The binder covers a mostly helical surface of a DUF5063 domain-containing protein from Betaproteobacteria, where exposed aromatic side chains lie among charged ones, beside a loop carrying histidine and arginines. The binder is a 68-residue miniprotein that meets this surface mainly through its second and third helices. All structures and outcomes here are computed predictions, not experimental measurements.

Target sequence: MPRSEQRRSVAERFSLEARRFAAWADGSAAPPPLRAPIALRRVVALYAAALDLPQPWSEHVSHRREGEFDLSQRLAAVRERAAALPLQHYSEIFSPLVPADEPVVGDLADDLVDIYRDIATGLHLFDAGRIDDALWEWGFNFQAHWGEHASSAIRALHCYLAREDPSGLSSNT

Starting binder sequence: MSPEEVIEAIKNSSRDERRMVKVMANSEEATEEQILYFLAMMAWRLGVDLDVDDLTEEDIERILEEFK

Modelled complex:
Amino acid sequence: MPRSEQRRSVAERFSLEARRFAAWADGSAAPPPLRAPIALRRVVALYAAALDLPQPWSEHVSHRREGEFDLSQRLAAVRERAAALPLQHYSEIFSPLVPADEPVVGDLADDLVDIYRDIATGLHLFDAGRIDDALWEWGFNFQAHWGEHASSAIRALHCYLAREDPSGLSSNT
Amino acid sequence: MSPEEVIEAIKNSSRDERRMVKVMANSEEATEEQILYFLAMMAWRLGVDLDVDDLTEEDIERILEEFK
């Protein structure tokens, strides 16, 4: 099996979860408003899919500059929708590895916006046929950026639901 | 834009962008093409005018070394 076909298949699978997350977050295909149990499920599904991404250090990436691509209206939409979530701020530590950082205040809306920006940027590349660039964008930023936002959001949403709405942590049966 | 201007833009960016650069700077397996791709995308994120094809190996090392 050629390596390019394998990488395309991986990119196609991730793009489905990425598109599902993006459409939910920016409201293009999801009912309003954003809700905590669904937010948890969307971020967990995206995180799990990202663990299947290849190593980001592919020689097949291109540094050619992308044409005009403006996310500002969609980022504003995500932030606006996230403002409806009952959880907004939470305690966290930027790096949990010892010796630990001092506590900071996490911001769930910013987490969703930061995740969305990286995901949508990769989708733009993917839709332009730049498969290796999309995989790199998603995979490197998972390691360096949006993955931390996702894991922080997951923990914050879980802790919120466990205290304030435990039925949100169970299946809808 | 000079290497010094790129360094200053990164220093004035958010913690997230500085962390991304630090991860790249400490990546021993990164190829030159991956580093150039990263710098081009970082410049795009920061709204700075950088042509990565104008950077020398020395320029790249200088930028990355600043953030190790």

## Candidate 1

Glu33→Ala + Met42→Leu + Trp44→Glu alters the binder's third helix. Glu33 rests on target Val61, Met42 has no stable target contact, and Trp44 grazes target Phe69 and Thr121.

The candidate outperforms the start in silico and becomes the current lead. Glu44 forms a salt bridge with target Arg65, Ala33 only brushes target Ser62, and Leu42 finds no partner. Binder Asp53 also pairs with target Arg64. Matching this basic loop with acids probably helps, though no change is tested alone.

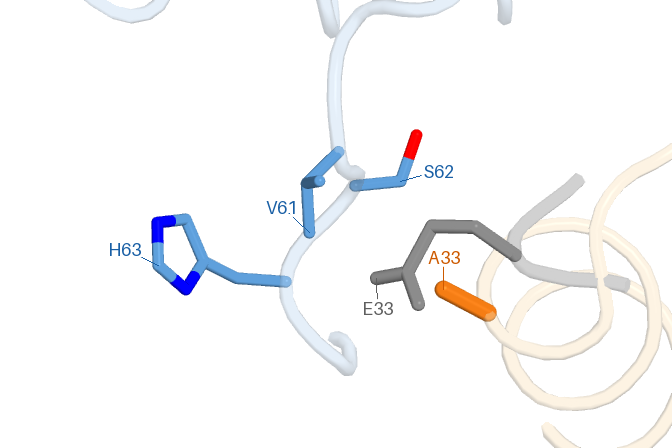
Glu33→Ala beside target Val61, Ser62 and His63, with the old side chain gray, the new one orange and target residues blue. The close-ups each come from a single predicted structure, whose polar contacts are dashed; the discussion ignores those that don't recur across predictions.

## Candidate 2

Next comes Ala30→Met + Tyr37→Phe. Ala30, in a binder loop, touches target Trp57. Tyr37, in the third helix, lies against target His63, Arg64, Arg65 and Trp136 and hydrogen-bonds to target Glu137.

The predicted loss is large, and the binder cannot be placed reliably. Losing the hydroxyl that reaches target Glu137 may be responsible, as may crowding by Met30.

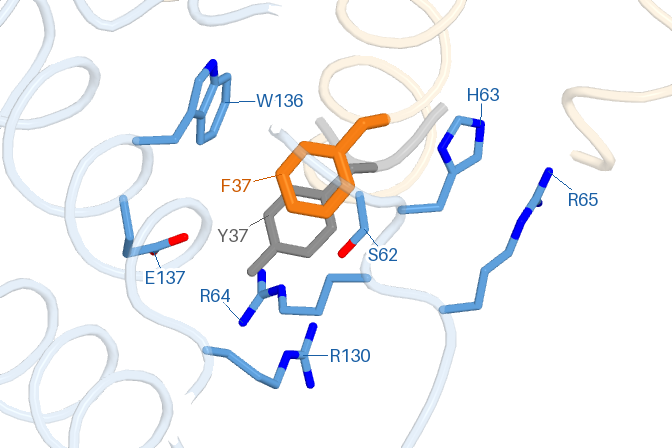
Tyr37→Phe among target His63, Arg64, Arg65, Trp136 and Glu137.

## Candidate 3

Met24→Leu + Ser27→His replaces a second-helix methionine touching target Trp57, Trp136 and Phe140, and a loop serine touching the same Trp57.

The modelled interaction gets weaker, so the current lead stands. His27 hydrogen-bonds to target Trp57, Leu24 no longer reaches target Trp136, and binder Asp53 loses its salt bridge to target Arg64. The new bond apparently does not offset the losses.

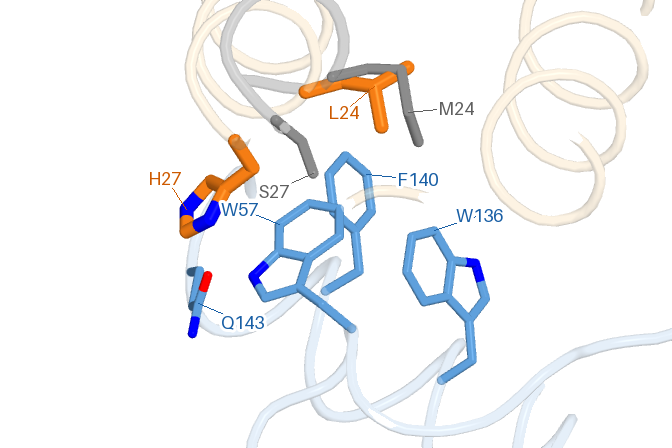
Met24→Leu + Ser27→His near target Trp57, Trp136 and Phe140.

## Candidate 4

Arg19→Leu + Met24→Val alters the second helix. Arg19 touches target Phe94 and pairs with target Glu148, while Met24 spans target Trp57, Trp136 and Phe140.

A large predicted gain makes this the current lead. Leu19 only skims target Ala144 and Glu148, and Val24 keeps just target Phe140. However, binder Arg15 takes over the salt bridge, binder Met20 reaches target Phe140, and binder Gln34 bonds to the backbone of target Trp57. The shorter side chains may let their neighbours settle more closely.

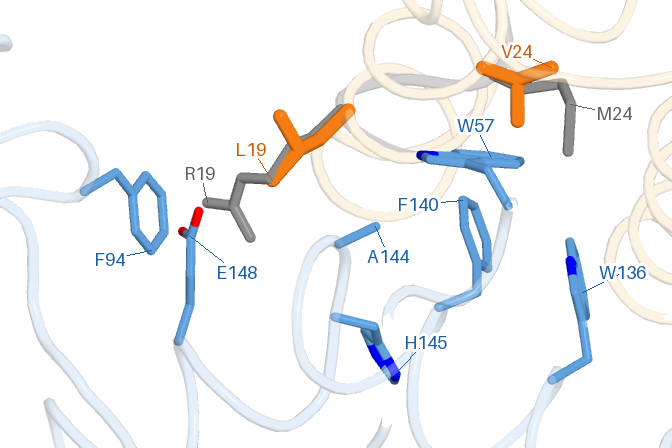
Arg19→Leu + Met24→Val with target Phe94, Trp136, Phe140, Ala144 and Glu148.

## Candidate 5

In Glu29→Gly + Phe38→Tyr, the outgoing loop glutamate leans on target Trp57, and the third-helix phenylalanine on target Trp136 and Phe140.

By the model, this candidate is far less likely to bind, and no dependable complex emerges. A hydroxyl may be costly to bury among aromatic rings, or glycine may loosen the loop.

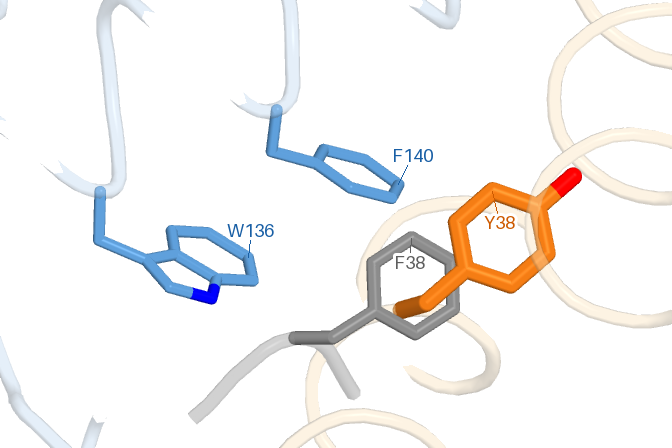
Phe38→Tyr beside target Trp136 and Phe140.

## Candidate 6

The changes are Val24→Phe + Met41→Gln. Val24 contacts target Phe140, and Met41, in the third helix, lies across target Arg65, Trp136 and Phe140.

The pair underperforms badly in silico. Phe24 adds contact with target Trp136 and Gln41 hydrogen-bonds to target Trp136 and Asn141, but target Trp57 loses its contact with binder Glu29 and its backbone bond to binder Gln34. The larger ring may displace the binder, and an amide may suit the aromatic surface less than methionine does.

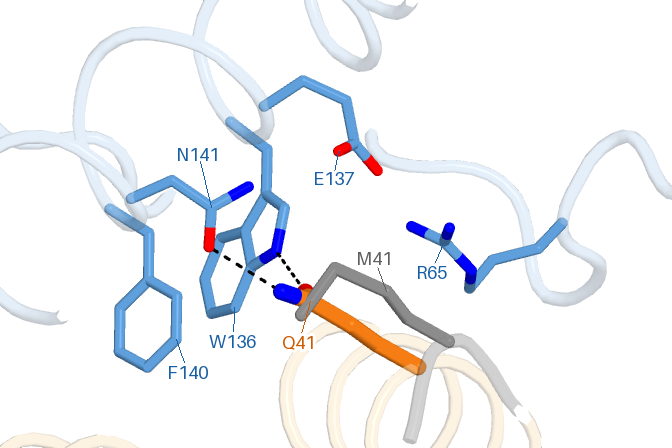
Met41→Gln among target Arg65, Trp136, Phe140 and Asn141.

## Candidate 7

Gln34→Val + Arg45→Thr falls within the third helix. Gln34 hydrogen-bonds to the target backbone at Pro56, Trp57 and Glu59, while Arg45 sits near the similarly charged target Arg117.

The modelled interaction gets much weaker. Val34 touches target Trp57 and Trp136, but its side chain cannot hydrogen-bond, and Thr45 makes no lasting contact. Losing the backbone bonds plausibly outweighs any relief from repulsion.

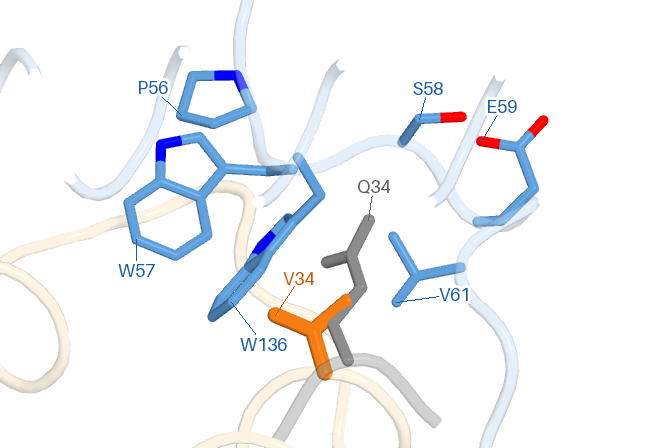
Gln34→Val near target Pro56, Trp57, Glu59 and Trp136.

## Candidate 8

Ala40→Ser + Ile60→Tyr replaces a third-helix alanine touching target Arg65 and a fourth-helix isoleucine with no regular target contact.

The result is a predicted gain, and this becomes the current lead. Ser40 still touches target Arg65, and Tyr60 stays unengaged. Elsewhere, binder Asp51 pairs with target Arg64, binder Tyr37 reaches target Ser62, and binder Met41 reaches target Glu137. The benefit may be indirect, since the changed residues' own contacts do not explain it.

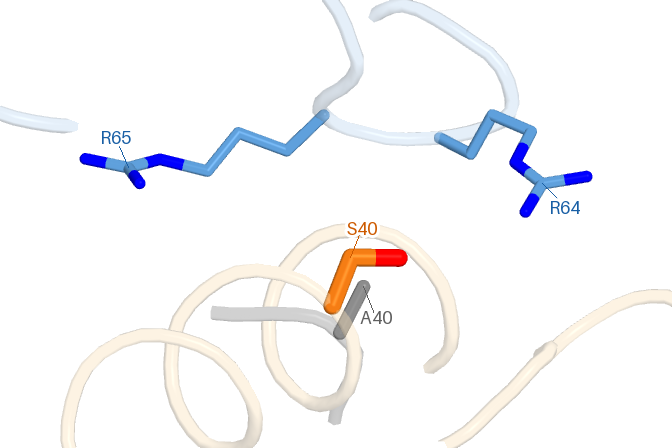
Ala40→Ser beside target Arg64 and Arg65.

## Candidate 9

This candidate carries Arg15→Ser + Glu29→Tyr + Met41→Glu. Arg15, in the second helix, rests on target Phe94 and pairs with target Glu148. Glu29 touches target Trp57, and Met41 contacts target Arg65, Trp136, Glu137 and Phe140.

It falls far short of the current lead in silico, with no trustworthy placement. Possible causes include removing the salt bridge and putting an acid beside target Glu137.

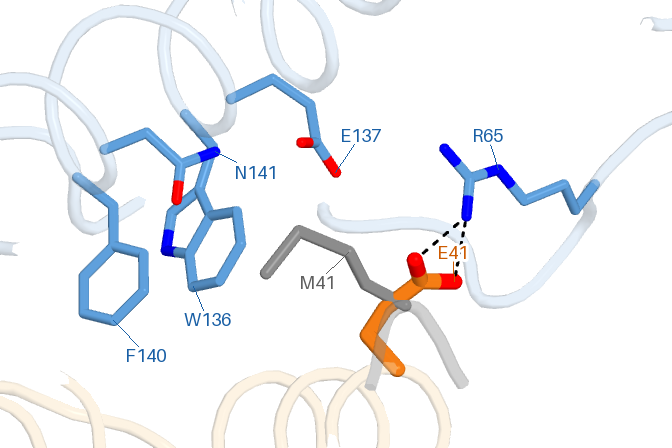
Met41→Glu among target Arg65, Trp136, Glu137 and Phe140.

## Candidate 10

Arg15→Gln + Ala30→Gln replaces the arginine engaging target Phe94 and Glu148, and the alanine against target Trp57.

A large predicted loss follows. Both glutamines keep the aromatic contacts, but neutral Gln15 cannot form a salt bridge, and binder Arg45 loses its own with target Asp118. Reduced charge pairing is a likely contributor.

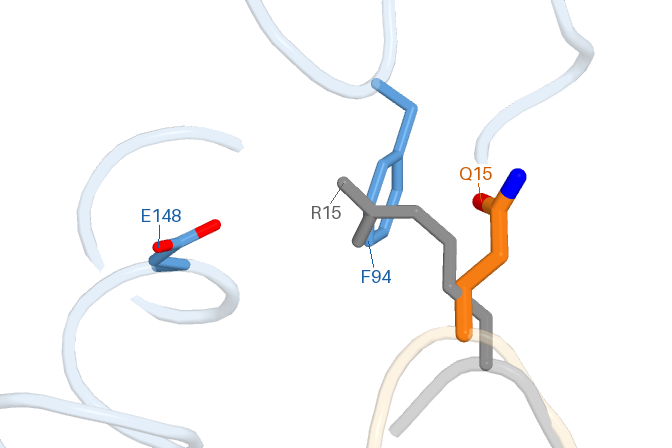
Arg15→Gln beside target Phe94 and Glu148.

## Candidate 11

With Met20→Phe + Arg45→His, the binder exchanges a second-helix methionine lying on target Phe140 and His145, and an arginine paired with target Asp118 near target Arg117.

The model finds binding much less likely and offers no reliable arrangement. A rigid ring may not fit where methionine can bend, and mostly neutral histidine is probably a poor partner for aspartate.

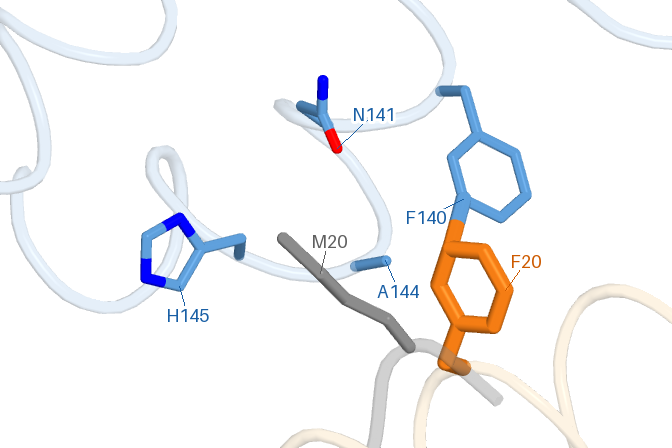
Met20→Phe near target Phe140, Ala144 and His145.

## Candidate 12

The changes are Leu19→Asn + Tyr37→Glu. Leu19 skims target Ala144 and Glu148. Tyr37 stretches from the target loop at Val61, Ser62, Arg64 and Arg65 to the target helix at Asp133, Trp136 and Glu137.

The modelled interaction weakens sharply. Asn19 bonds to the backbone of target Ala144, and Glu37 to target His63, but the tyrosine's broad contacts vanish. Binder Phe38 also leaves target Trp136, and binder Gln34 loses backbone bonds. The tyrosine ring probably helps seat the whole helix.

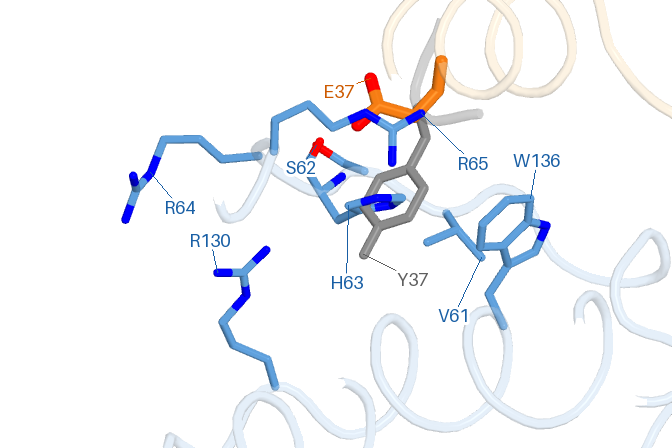
Tyr37→Glu among target Val61, His63, Arg64, Arg65 and Trp136.

## Candidate 13

Ser40→Glu + Met41→Asp changes neighbours that both touch target Arg65, with Met41 also covering target Trp136, Glu137 and Phe140.

This underperforms in silico by a wide margin. Glu40 bonds to the backbone of target Arg65, and Asp41 pairs with its side chain. Yet Asp41 gives up the aromatic contacts and sits close to negatively charged target Glu137, which likely costs more than the new bonds return.

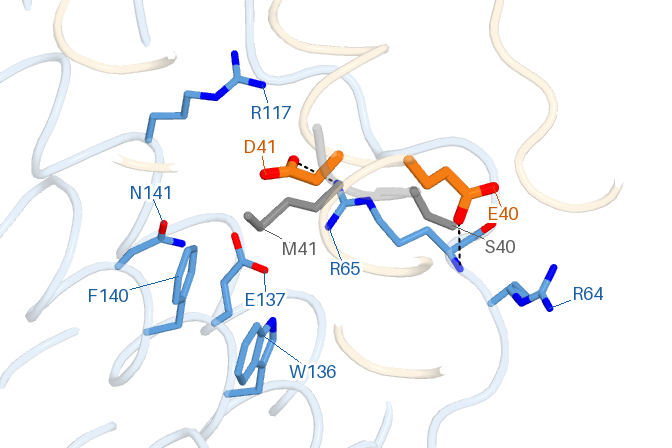
Ser40→Glu + Met41→Asp with target Arg65, Trp136, Glu137 and Phe140.

## Candidate 14

Next is Asp16→Ser + Ala33→Val. Asp16, in the second helix, hydrogen-bonds to target His145 and His149 while lying near acidic target Asp114. Ala33 grazes target Val61, Ser62 and His63.

By the model, the candidate is less likely to bind. Val33 settles against target Val61 and His63, but Ser16 hardly reaches target His145 and His149. The aspartate's hydrogen bonds seem worth the nearby like charge.

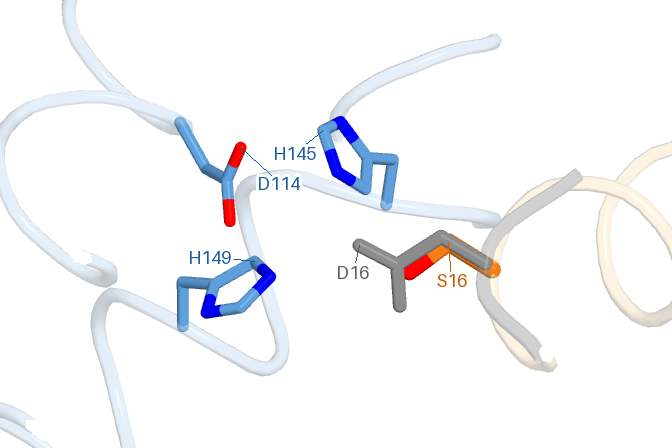
Asp16→Ser beside target Asp114, His145 and His149.

## Candidate 15

Val24→Thr + Ser27→Ile + Phe38→Trp alters residues facing the target's aromatics. Val24 touches target Phe140, Ser27 target Trp57, and Phe38 target Trp136 and Phe140.

The predicted loss is large, and the binder's position is uncertain. Tryptophan may be too bulky or threonine too polar here, but there are no contacts to judge by.

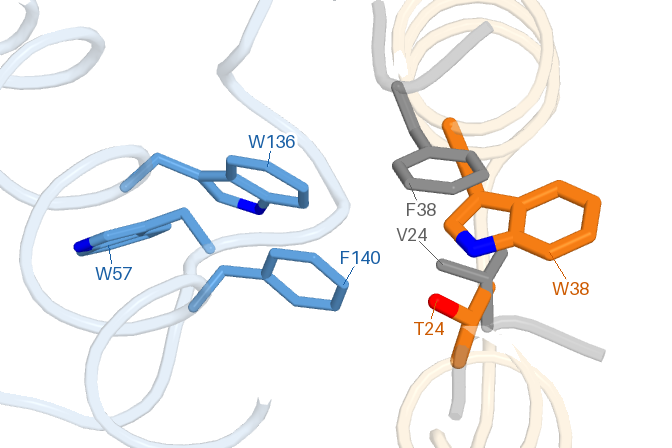
Val24→Thr + Phe38→Trp near target Trp57, Trp136 and Phe140.

## Candidate 16

Leu19→Glu + Glu44→Tyr replaces the leucine skimming target Ala144 and Glu148, and the glutamate paired with target Arg65.

In silico, it greatly underperforms the current lead. Glu19 has no consistent contact, while Tyr44 touches target Gly67 and bonds to the backbone of target Phe69. Binder Tyr37 and Met41 both lose packing against target Glu137. The missing salt bridge is a plausible cause, perhaps alongside repulsion between Glu19 and target Glu148.

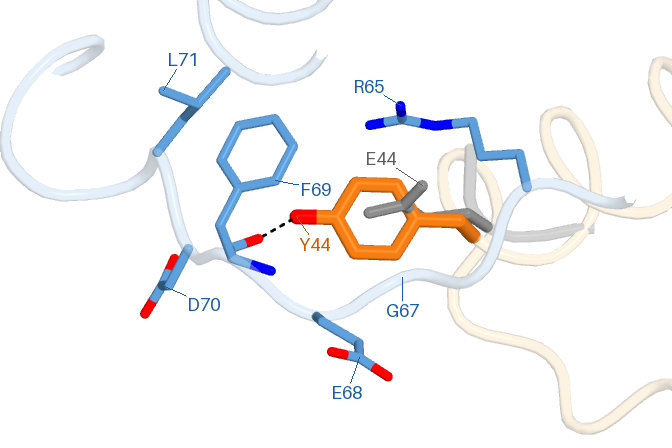
Glu44→Tyr beside target Arg65, Gly67 and Phe69.

## Candidate 17

The changes are Arg15→Ile + Ala30→Gly + Glu44→Arg. Arg15 engages target Phe94 and Glu148, Ala30 touches target Trp57, and Glu44 pairs with target Arg65.

The modelled interaction becomes far weaker. Ile15 retains target Phe94, Gly30 scarcely meets target Trp57, and Arg44 only brushes target Arg65, Glu66 and Gly67. Losing both salt bridges probably accounts for much of the decline.

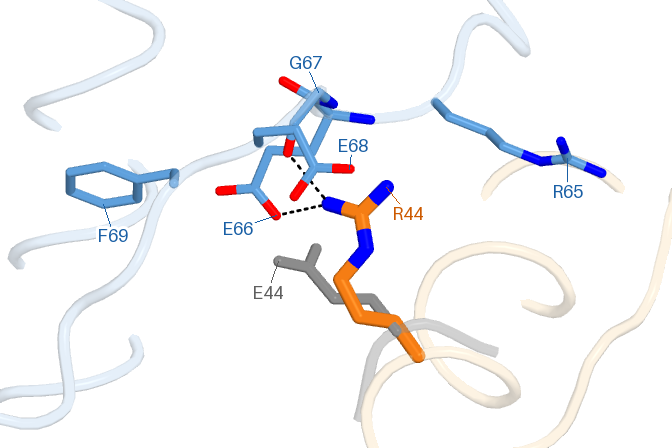
Glu44→Arg near target Arg65, Glu66 and Gly67.

## The resulting design

Candidate 8 is the best overall, far outperforming the start in silico, with a confidently predicted interface. It carries Arg19→Leu + Met24→Val + Glu33→Ala + Ala40→Ser + Met42→Leu + Trp44→Glu + Ile60→Tyr.

Final binder sequence: MSPEEVIEAIKNSSRDERLMVKVVANSEEATEAQILYFLSMLAERLGVDLDVDDLTEEDYERILEEFK

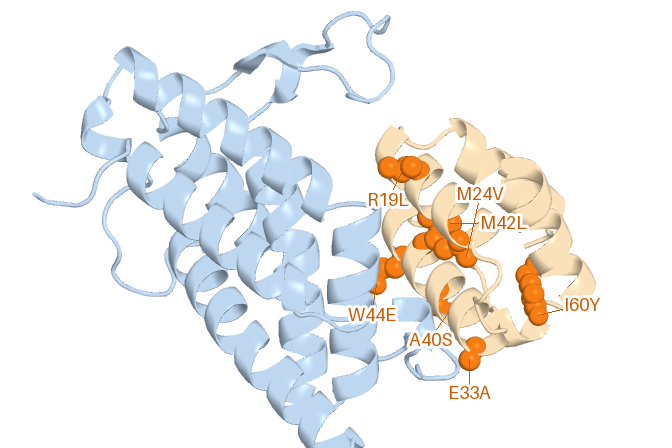
The final complex, with the target pale blue, the binder pale orange and side chains that differ from the start as orange spheres.

## What this target wants

Because every candidate combines changes, preferences at single positions are inferences. The predictions favor a nonpolar centre over target Trp136 and Phe140, made from flexible Met20 and Met41, compact Val23 and Val24, and aromatic Phe38 on the binder. Alongside it, binder Tyr37 offers a ring that spans target loop and helix, with a hydroxyl for target Glu137. Binder Gln34 supplies an amide for the backbone around target Trp57, against which the binder's small Ser27 and Ala30 rest.

Around that centre, the predictions favor complementary partners: binder Arg15 for target Glu148, binder Arg45 for target Asp118, binder Asp16 for target His145 and His149, and the binder's acidic Glu44, Asp51 and Asp53 for the target's Arg64 and Arg65 loop.

They disfavor polar replacements at binder positions 19 and 41, extra bulk at 20, 24 and 38, and removal of the charges at 15 and 44. A new hydrogen bond tends not to improve predicted binding when it comes at the expense of this packing or charge pairing.